Design review of a minibinder against a methylated-DNA--[protein]-cysteine S-methyltransferase

Target sequence, from Gammaproteobacteria: MATFAYILASPIGALGLNTSAKGVTQLSYLAGAQTTKPPRHGLAYEVKRQLQDYFEAKISAFELPLDVRGTPYQQQVWQLLQGIKYSEFQTYGEIAQTLGSGARAVGNACRRNPIPIIIPCHRVVRADAVGGYCGSMSGPAQQHKDWLLRHELGIQQSTPSMHQEQQQ

Starting binder sequence: MTAENFQQLVDEFAENIRRKYEAGGFTDEDLRKRLARYGGVMQFLAEAAGDEESLRLFRIYFARLLAAAEALRREFN

Structure prediction before any mutation:
Amino acid sequence: MATFAYILASPIGALGLNTSAKGVTQLSYLAGAQTTKPPRHGLAYEVKRQLQDYFEAKISAFELPLDVRGTPYQQQVWQLLQGIKYSEFQTYGEIAQTLGSGARAVGNACRRNPIPIIIPCHRVVRADAVGGYCGSMSGPAQQHKDWLLRHELGIQQSTPSMHQEQQQ
Amino acid sequence: MTAENFQQLVDEFAENIRRKYEAGGFTDEDLRKRLARYGGVMQFLAEAAGDEESLRLFRIYFARLLAAAEALRREFN
Repeated sequence: MATFAYILASPIGALGLNTSAKGVTQLSYLAGAQTTKPPRHGLAYEVKRQLQDYFEAKISAFELPLDVRGTPYQQQVWQLLQGIKYSEFQTYGEIAQTLGSGARAVGNACRRNPIPIIIPCHRVVRADAVGGYCGSMSGPAQQHKDWLLRHELGIQQSTPSMHQEQQQ
Repeated sequence: MTAENFQQLVDEFAENIRRKYEAGGFTDEDLRKRLARYGGVMQFLAEAAGDEESLRLFRIYFARLLAAAEALRREFN
């Protein structure tokens, strides 16, 4: 299991953060209550600052060096994701067409995104026909995507963050 | 998802498409891609909500999205 040099608070729960000398290497959604471990300076502090501004809708783009590690194909997908602007979208099929690959492979690469939110995999959607047979989208990963899309679209959140203990 | 949330997405789509047509050079292929993007977002949000009402509303408002696309296509072509 990965360990994190820093743990940040956010409206969608705790986020684990790692950096290298070259840039951000990992951002991860953490389950359960977490004691924060905030950065005090440097790149990690700048990440914290920009994430806070993003969640407060004060910025629409991140300006951060990234040290992205993955296969050449994964890195191509993640690079294309970085071009999708705030509150804009693409389909998995469109990205696949750009790369000469398949939508399922793009989806797999998106699920392996090491730096979600900053590399905006939440801005990529399926364009299936209406039919309702796309299976359940429950679970933490889909709830994070739902929250981020609603945030960027300015839609009132219908449920609190899954990392918040709102009952009691 | 509420009917108001779905209508907001239809309105944003229509405004963005209108601007694209007014700027010129906007093709039927471009319209199809943007329709697919907005339809995909509507579908995702309806499925993430997971209840029958959200899925019912998605079907209604997806039809409105299609109608808006066709109306704009006719207006500018």

The site combined a target helix bearing Q142, K145, D146, L149 and L153 with E94 on another helix and loop residues including F89, V125, M137 and I155. The 77-residue binder met it mainly through helix 2, while helix 1 lay against target L153 and I155. All structures and binding effects here came from computation, not measurement. Each design was made by mutating the parent sequence, meaning the best binder up to that point.

The first design combined N5->Y in helix 1 with F44->L in helix 2. N5 had rested on target I155, and F44 on target Q142, K145, D146 and L149. Upon these mutations, the complex was predicted to form far less readily. No reliable bound structure emerged, and the loss could not be divided between the added ring and the removed one.

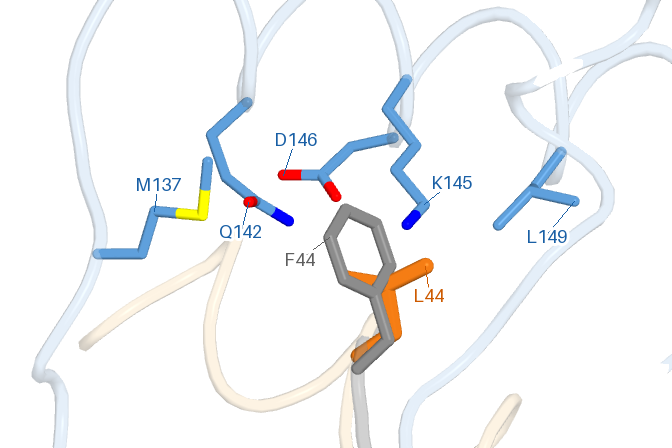
F44->L with target M137, Q142, K145, D146 and L149, showing the old side chain in gray, the new one in orange and target residues in blue. Each close-up shows one of several predicted models, with close polar atoms joined by dashes; the discussion ignores those that don't recur across predictions.

G40->F and L45->Q both altered helix 2, where G40 had grazed target V125 and R126, and L45 had lightly touched target L149 and its neighbors. This variant showed a large loss in predicted affinity. It could not be placed on the target with confidence. The ring may have lacked room, or glutamine may have suited a partly nonpolar surface poorly.

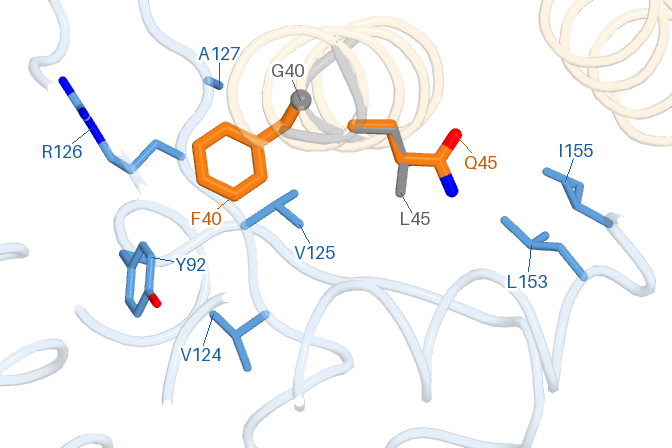
G40->F and L45->Q laid onto the parent's pose, near target V125, R126, L153 and I155.

K33->R changed a helix 2 lysine that lay against target E94. Computationally, this binder bound comparably to the parent sequence, which was retained. Arginine formed a salt bridge with E94, perhaps adding little because lysine already supplied a positive charge.

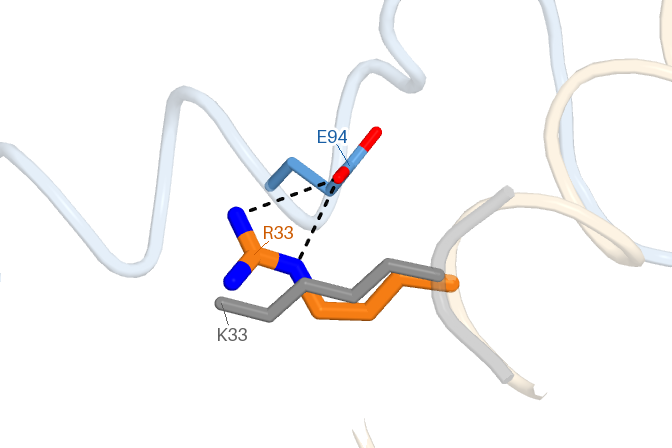
K33->R beside target E94.

N16->K replaced a helix 1 asparagine that had no stable target contact. After this mutation, predicted affinity was much higher, and the design became the parent sequence. The lysine just reached target S87 and E88. A long, positive side chain near a glutamate may have improved electrostatic attraction, although such light contact did not fully explain the size of the gain.

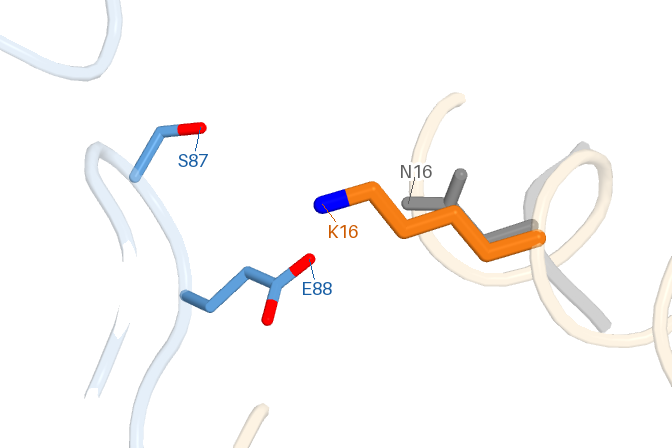
N16->K beside target S87 and E88.

N5->L put a nonpolar side chain where asparagine had touched target I155. In the model, it appeared strongly detrimental to binding. Leucine kept the I155 contact and added one with target R150, so the contacts did not account for the loss.

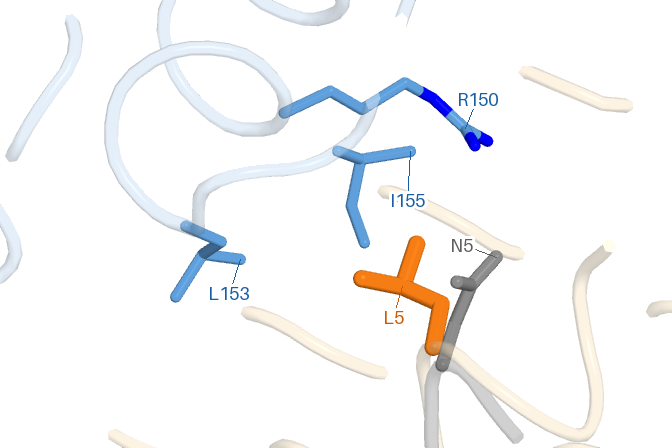
N5->L with target R150, L153 and I155.

E47->R in helix 2 came with F62->A in helix 3. E47 had leaned on target Y133, and F62 on target A129. The computed verdict was a loss. R47 touched target C134 and M137 but sat near the positive target R126, while A62 made no lasting contact, and binder F44 picked up M137. Charge repulsion and the missing aromatic ring were both plausible causes.

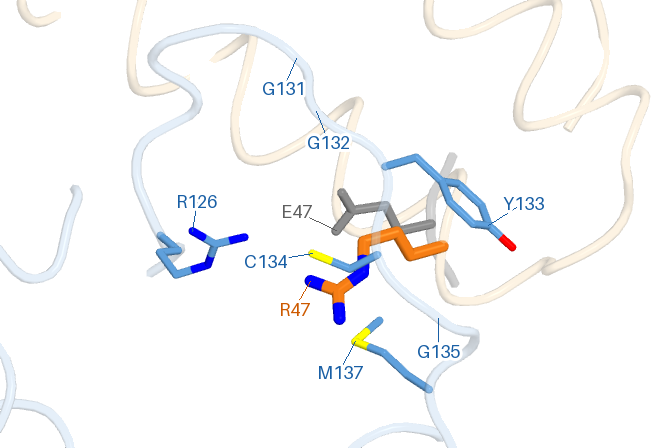
E47->R with target R126, Y133, C134 and M137.

Q43->N shortened a helix 2 side chain that had hydrogen-bonded to the backbone of target D128 and G132. Upon this mutation, the complex was predicted to form about as readily, and the parent sequence stood. N43 bonded to D128, while binder A36 gained contacts with target A127 and D128, and binder M1 with target R150. These may have offset the lost bond to G132.

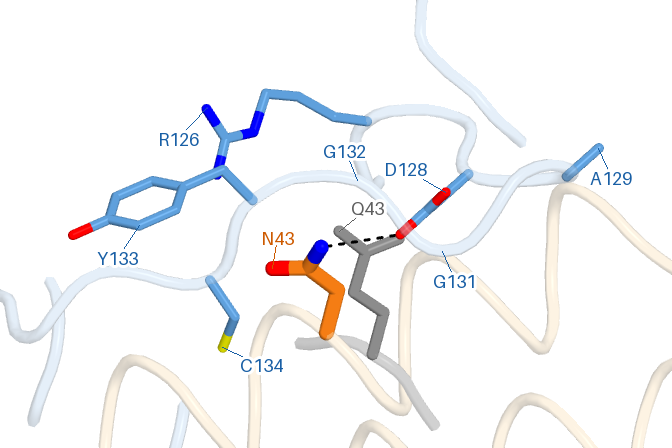
Q43->N with target R126, D128, A129 and G132.

Q8->E was paired with L55->I. Q8, in helix 1, had hydrogen-bonded to the backbone of target L153, whereas L55, in helix 3, had no regular target partner. The variant lost predicted affinity. Neither new residue held a target contact. Glutamate cannot donate a hydrogen bond to a backbone carbonyl as glutamine can, which offered one explanation, though an effect of I55 on the fold remained possible.

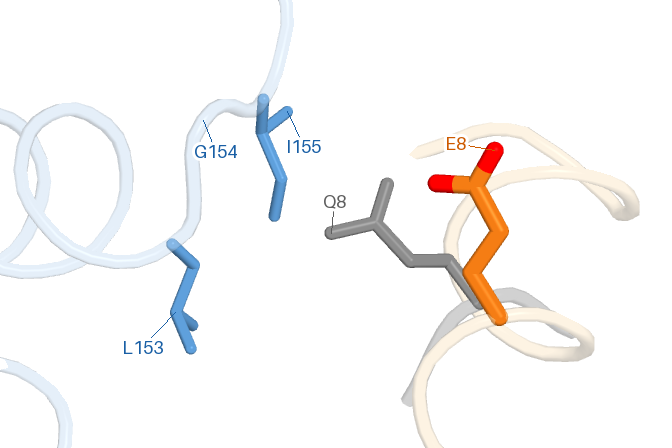
Q8->E with target L153, G154 and I155.

M1->E and F44->V changed the binder's first residue, which had brushed target R150, and the ring lying on target Q142, K145, D146 and L149. Computationally, this binder bound far less favorably than the parent sequence. E1 made a salt bridge with R150, but V44 did not reach Q142. Some contacts appeared elsewhere, while binder Q8 lost its backbone bond and binder R37 and V41 lost packing against target E94 and V125, respectively. Valine, small and poorly suited to helices, may have unsettled helix 2, but its effect was not isolated.

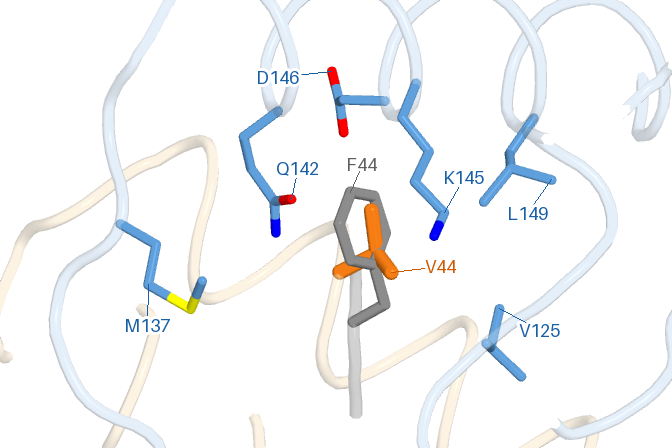
F44->V with target Q142, K145, D146 and L149.

K33->R was then made in the parent sequence carrying K16, where K33 only skimmed target E94 and Q97. Afterward, predicted affinity was about the same, and the mutation was not kept. Arginine packed against E94 and formed a salt bridge, whose benefit may have been cancelled by the cost of removing water from the charges.

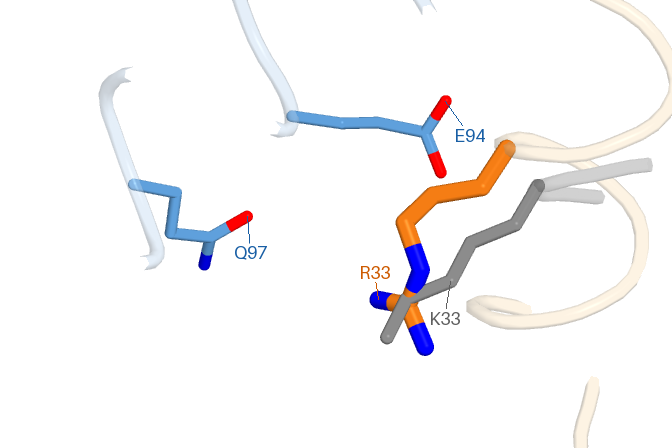
K33->R with target E94 and Q97.

Q8->W and V41->I enlarged two interface residues. Q8 had bonded to the backbone of target L153, and V41, in helix 2, had sat against target F89 and V125. Together they appeared inconsequential for modelled binding and were not carried forward. W8 preserved the bond, consistent with its ring NH being a donor, and I41 additionally reached target L149. Binder L9 and F13 gained packing, but binder Y38 lost its contact with F89, suggesting an even trade.

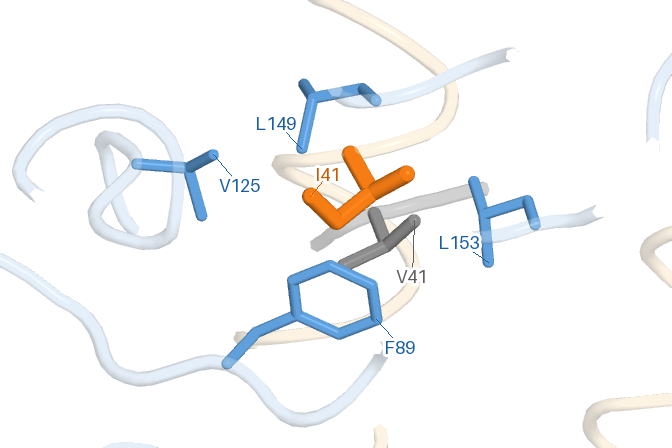
V41->I with target F89, V125, L149 and L153.

L45->K introduced a charge where leucine had nestled against target L149. The predicted verdict was a large loss. The model found no dependable binding arrangement, as with the earlier design containing Q45. Both results suggested that this position tolerated polar groups poorly, probably because binding shielded them from water.

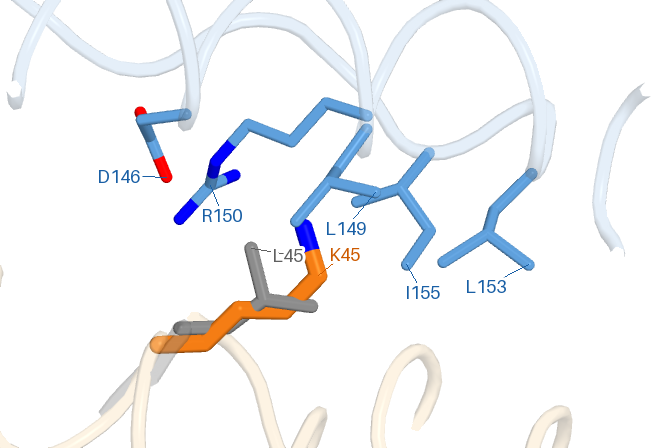
L45->K laid onto the parent's pose, with target D146, L149, R150, L153 and I155.

K33->R was next combined with I60->E. K33 had lightly touched target E94 and Q97, and I60, in helix 3, had no persistent target contact. Upon these mutations, the complex was predicted to form more readily, and both entered the parent sequence. R33 lay against E94 and binder E47 gained target M137, but E60 held no target contact. Since K33->R alone had been neutral, the gain seemed to require E60, alone or with R33, for reasons the contacts left unclear.

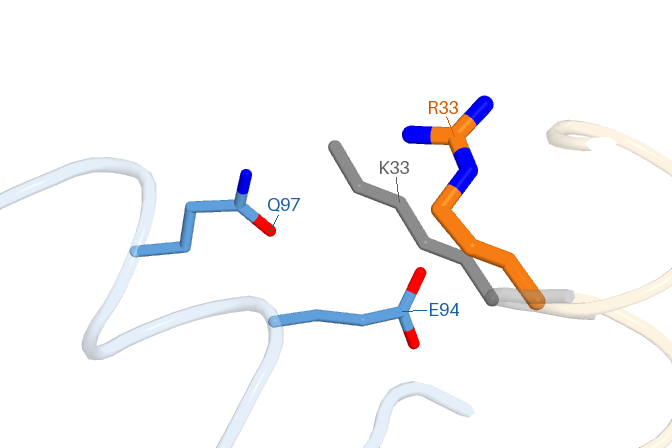
K33->R near target E94 and Q97.

N5->L was paired with R64->K. N5 had rested on target I155, while R64, in helix 3, had no steady partner on the target. This variant showed a large drop in computed affinity. L5 lay on target L153, and K64 remained unengaged. Binder L9 gained target F89, but binder R37 lost its hydrogen bond to that residue's backbone. The earlier single mutation made N5->L the likelier cause.

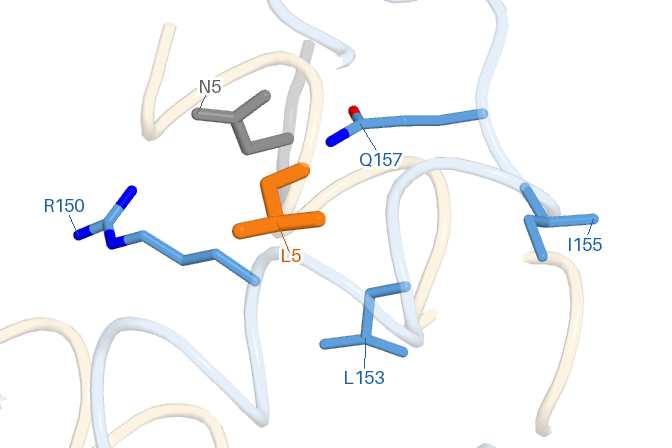
N5->L with target R150, L153, I155 and Q157.

E12->I came with Q43->N. E12, in helix 1, had grazed target L153, and Q43 now only skimmed target R126, D128 and A129. Computationally, this binder bound favorably compared with the parent sequence and replaced it. The binder shifted, bringing I12 and F13 onto L153 and Q8 and L9 onto target I155, while N43 brushed target Y133. The Q8 backbone bond disappeared, as did the contacts of binder N5 with I155 and binder E47 with target M137. Q43->N alone had been neutral in an earlier parent, so nonpolar packing by I12 was the more plausible contributor, though it was not tested separately.

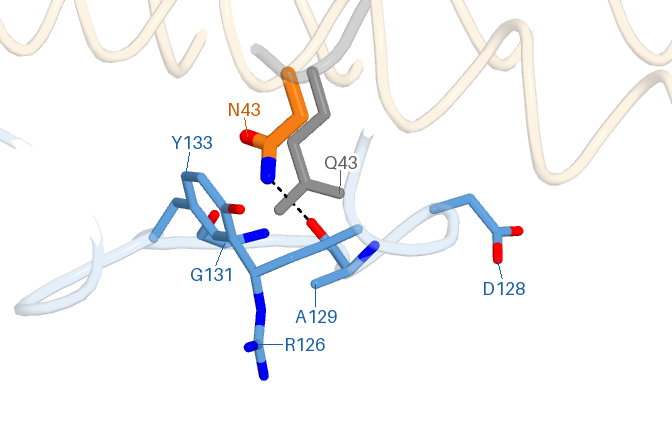
Q43->N with target R126, D128, A129 and Y133.

Q8->L and F44->Y changed the glutamine now resting on target I155 and the ring contacting target M137, Q142, K145, D146 and L149. After these mutations, predicted affinity was lower. L8 only grazed target G154, and binder N5 returned to I155. Y44 hydrogen-bonded to the Q142 backbone but lost M137. Reduced packing at either position may have outweighed the new bond.

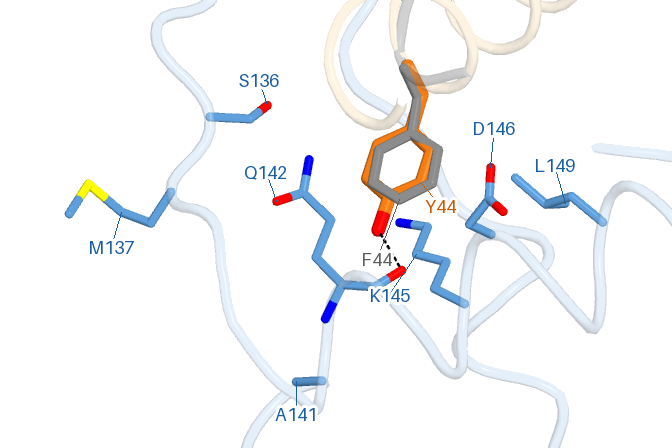
F44->Y with target M137, Q142, K145, D146 and L149.

F44->L, on its own, removed the ring from that same patch. It appeared detrimental to predicted binding. Leucine retained only target K145 and L149, and binder L45 and E47 lost their packing on target L149 and Y133, respectively. The smaller side chain probably could not span the surface that phenylalanine covered.

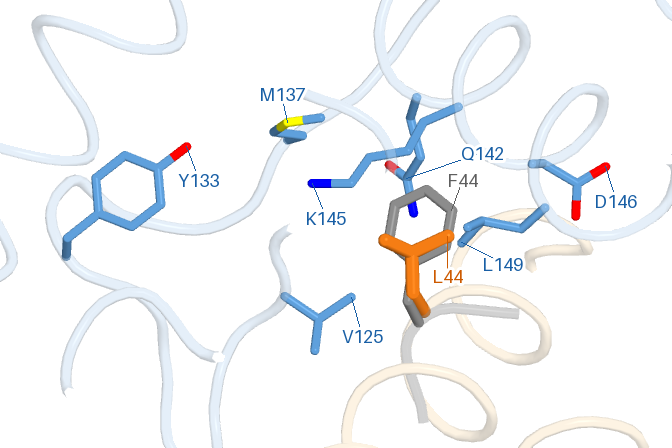
F44->L with target Y133, M137, Q142, K145, D146 and L149.

The best design overall carried E12->I, N16->K, K33->R, Q43->N and I60->E. It was predicted to bind far better than the starting binder, with a confidently modelled interface.

Final binder sequence: MTAENFQQLVDIFAEKIRRKYEAGGFTDEDLRRRLARYGGVMNFLAEAAGDEESLRLFREYFARLLAAAEALRREFN

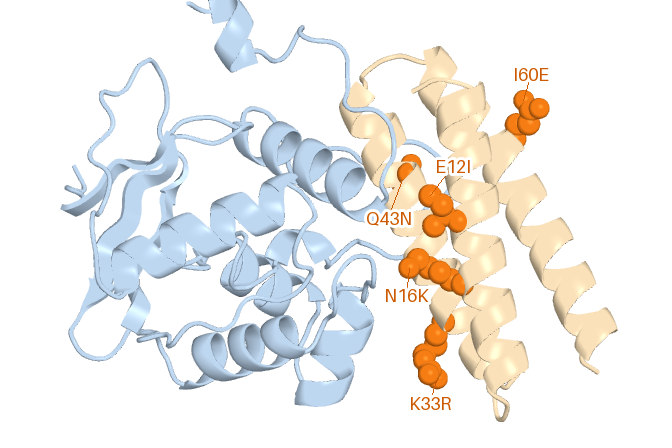
The whole final complex, with the target in pale blue, the binder in pale orange and side chains that differ from the start as orange spheres.

The predictions favored a nonpolar center on binder helix 2, with Y38 and V41 against target F89, L45 against target L149, and phenylalanine at position 44 spanning target M137 and the helix from Q142 to L149. Charged residues flanked it: binder R37 paired with target E94 and bonded to the F89 backbone, and binder E47 bonded to the backbone of target C134. On helix 1, the favored arrangement placed nonpolar L9, I12 and F13 around target L153. Lysine at position 16, which ended up hydrogen-bonded to target S87, gave the clearest gain from a single mutation, whereas R33 was part of a gain only alongside E60.

The predictions most directly disfavored leucine in place of binder N5 or F44, and lysine in place of L45. With less certainty, because these mutations came in pairs, they also argued against tyrosine at 5, bulk at 40, valine or tyrosine at 44, glutamine at 45, a positive charge at 47 near target R126, and side chains unable to donate a hydrogen bond at 8.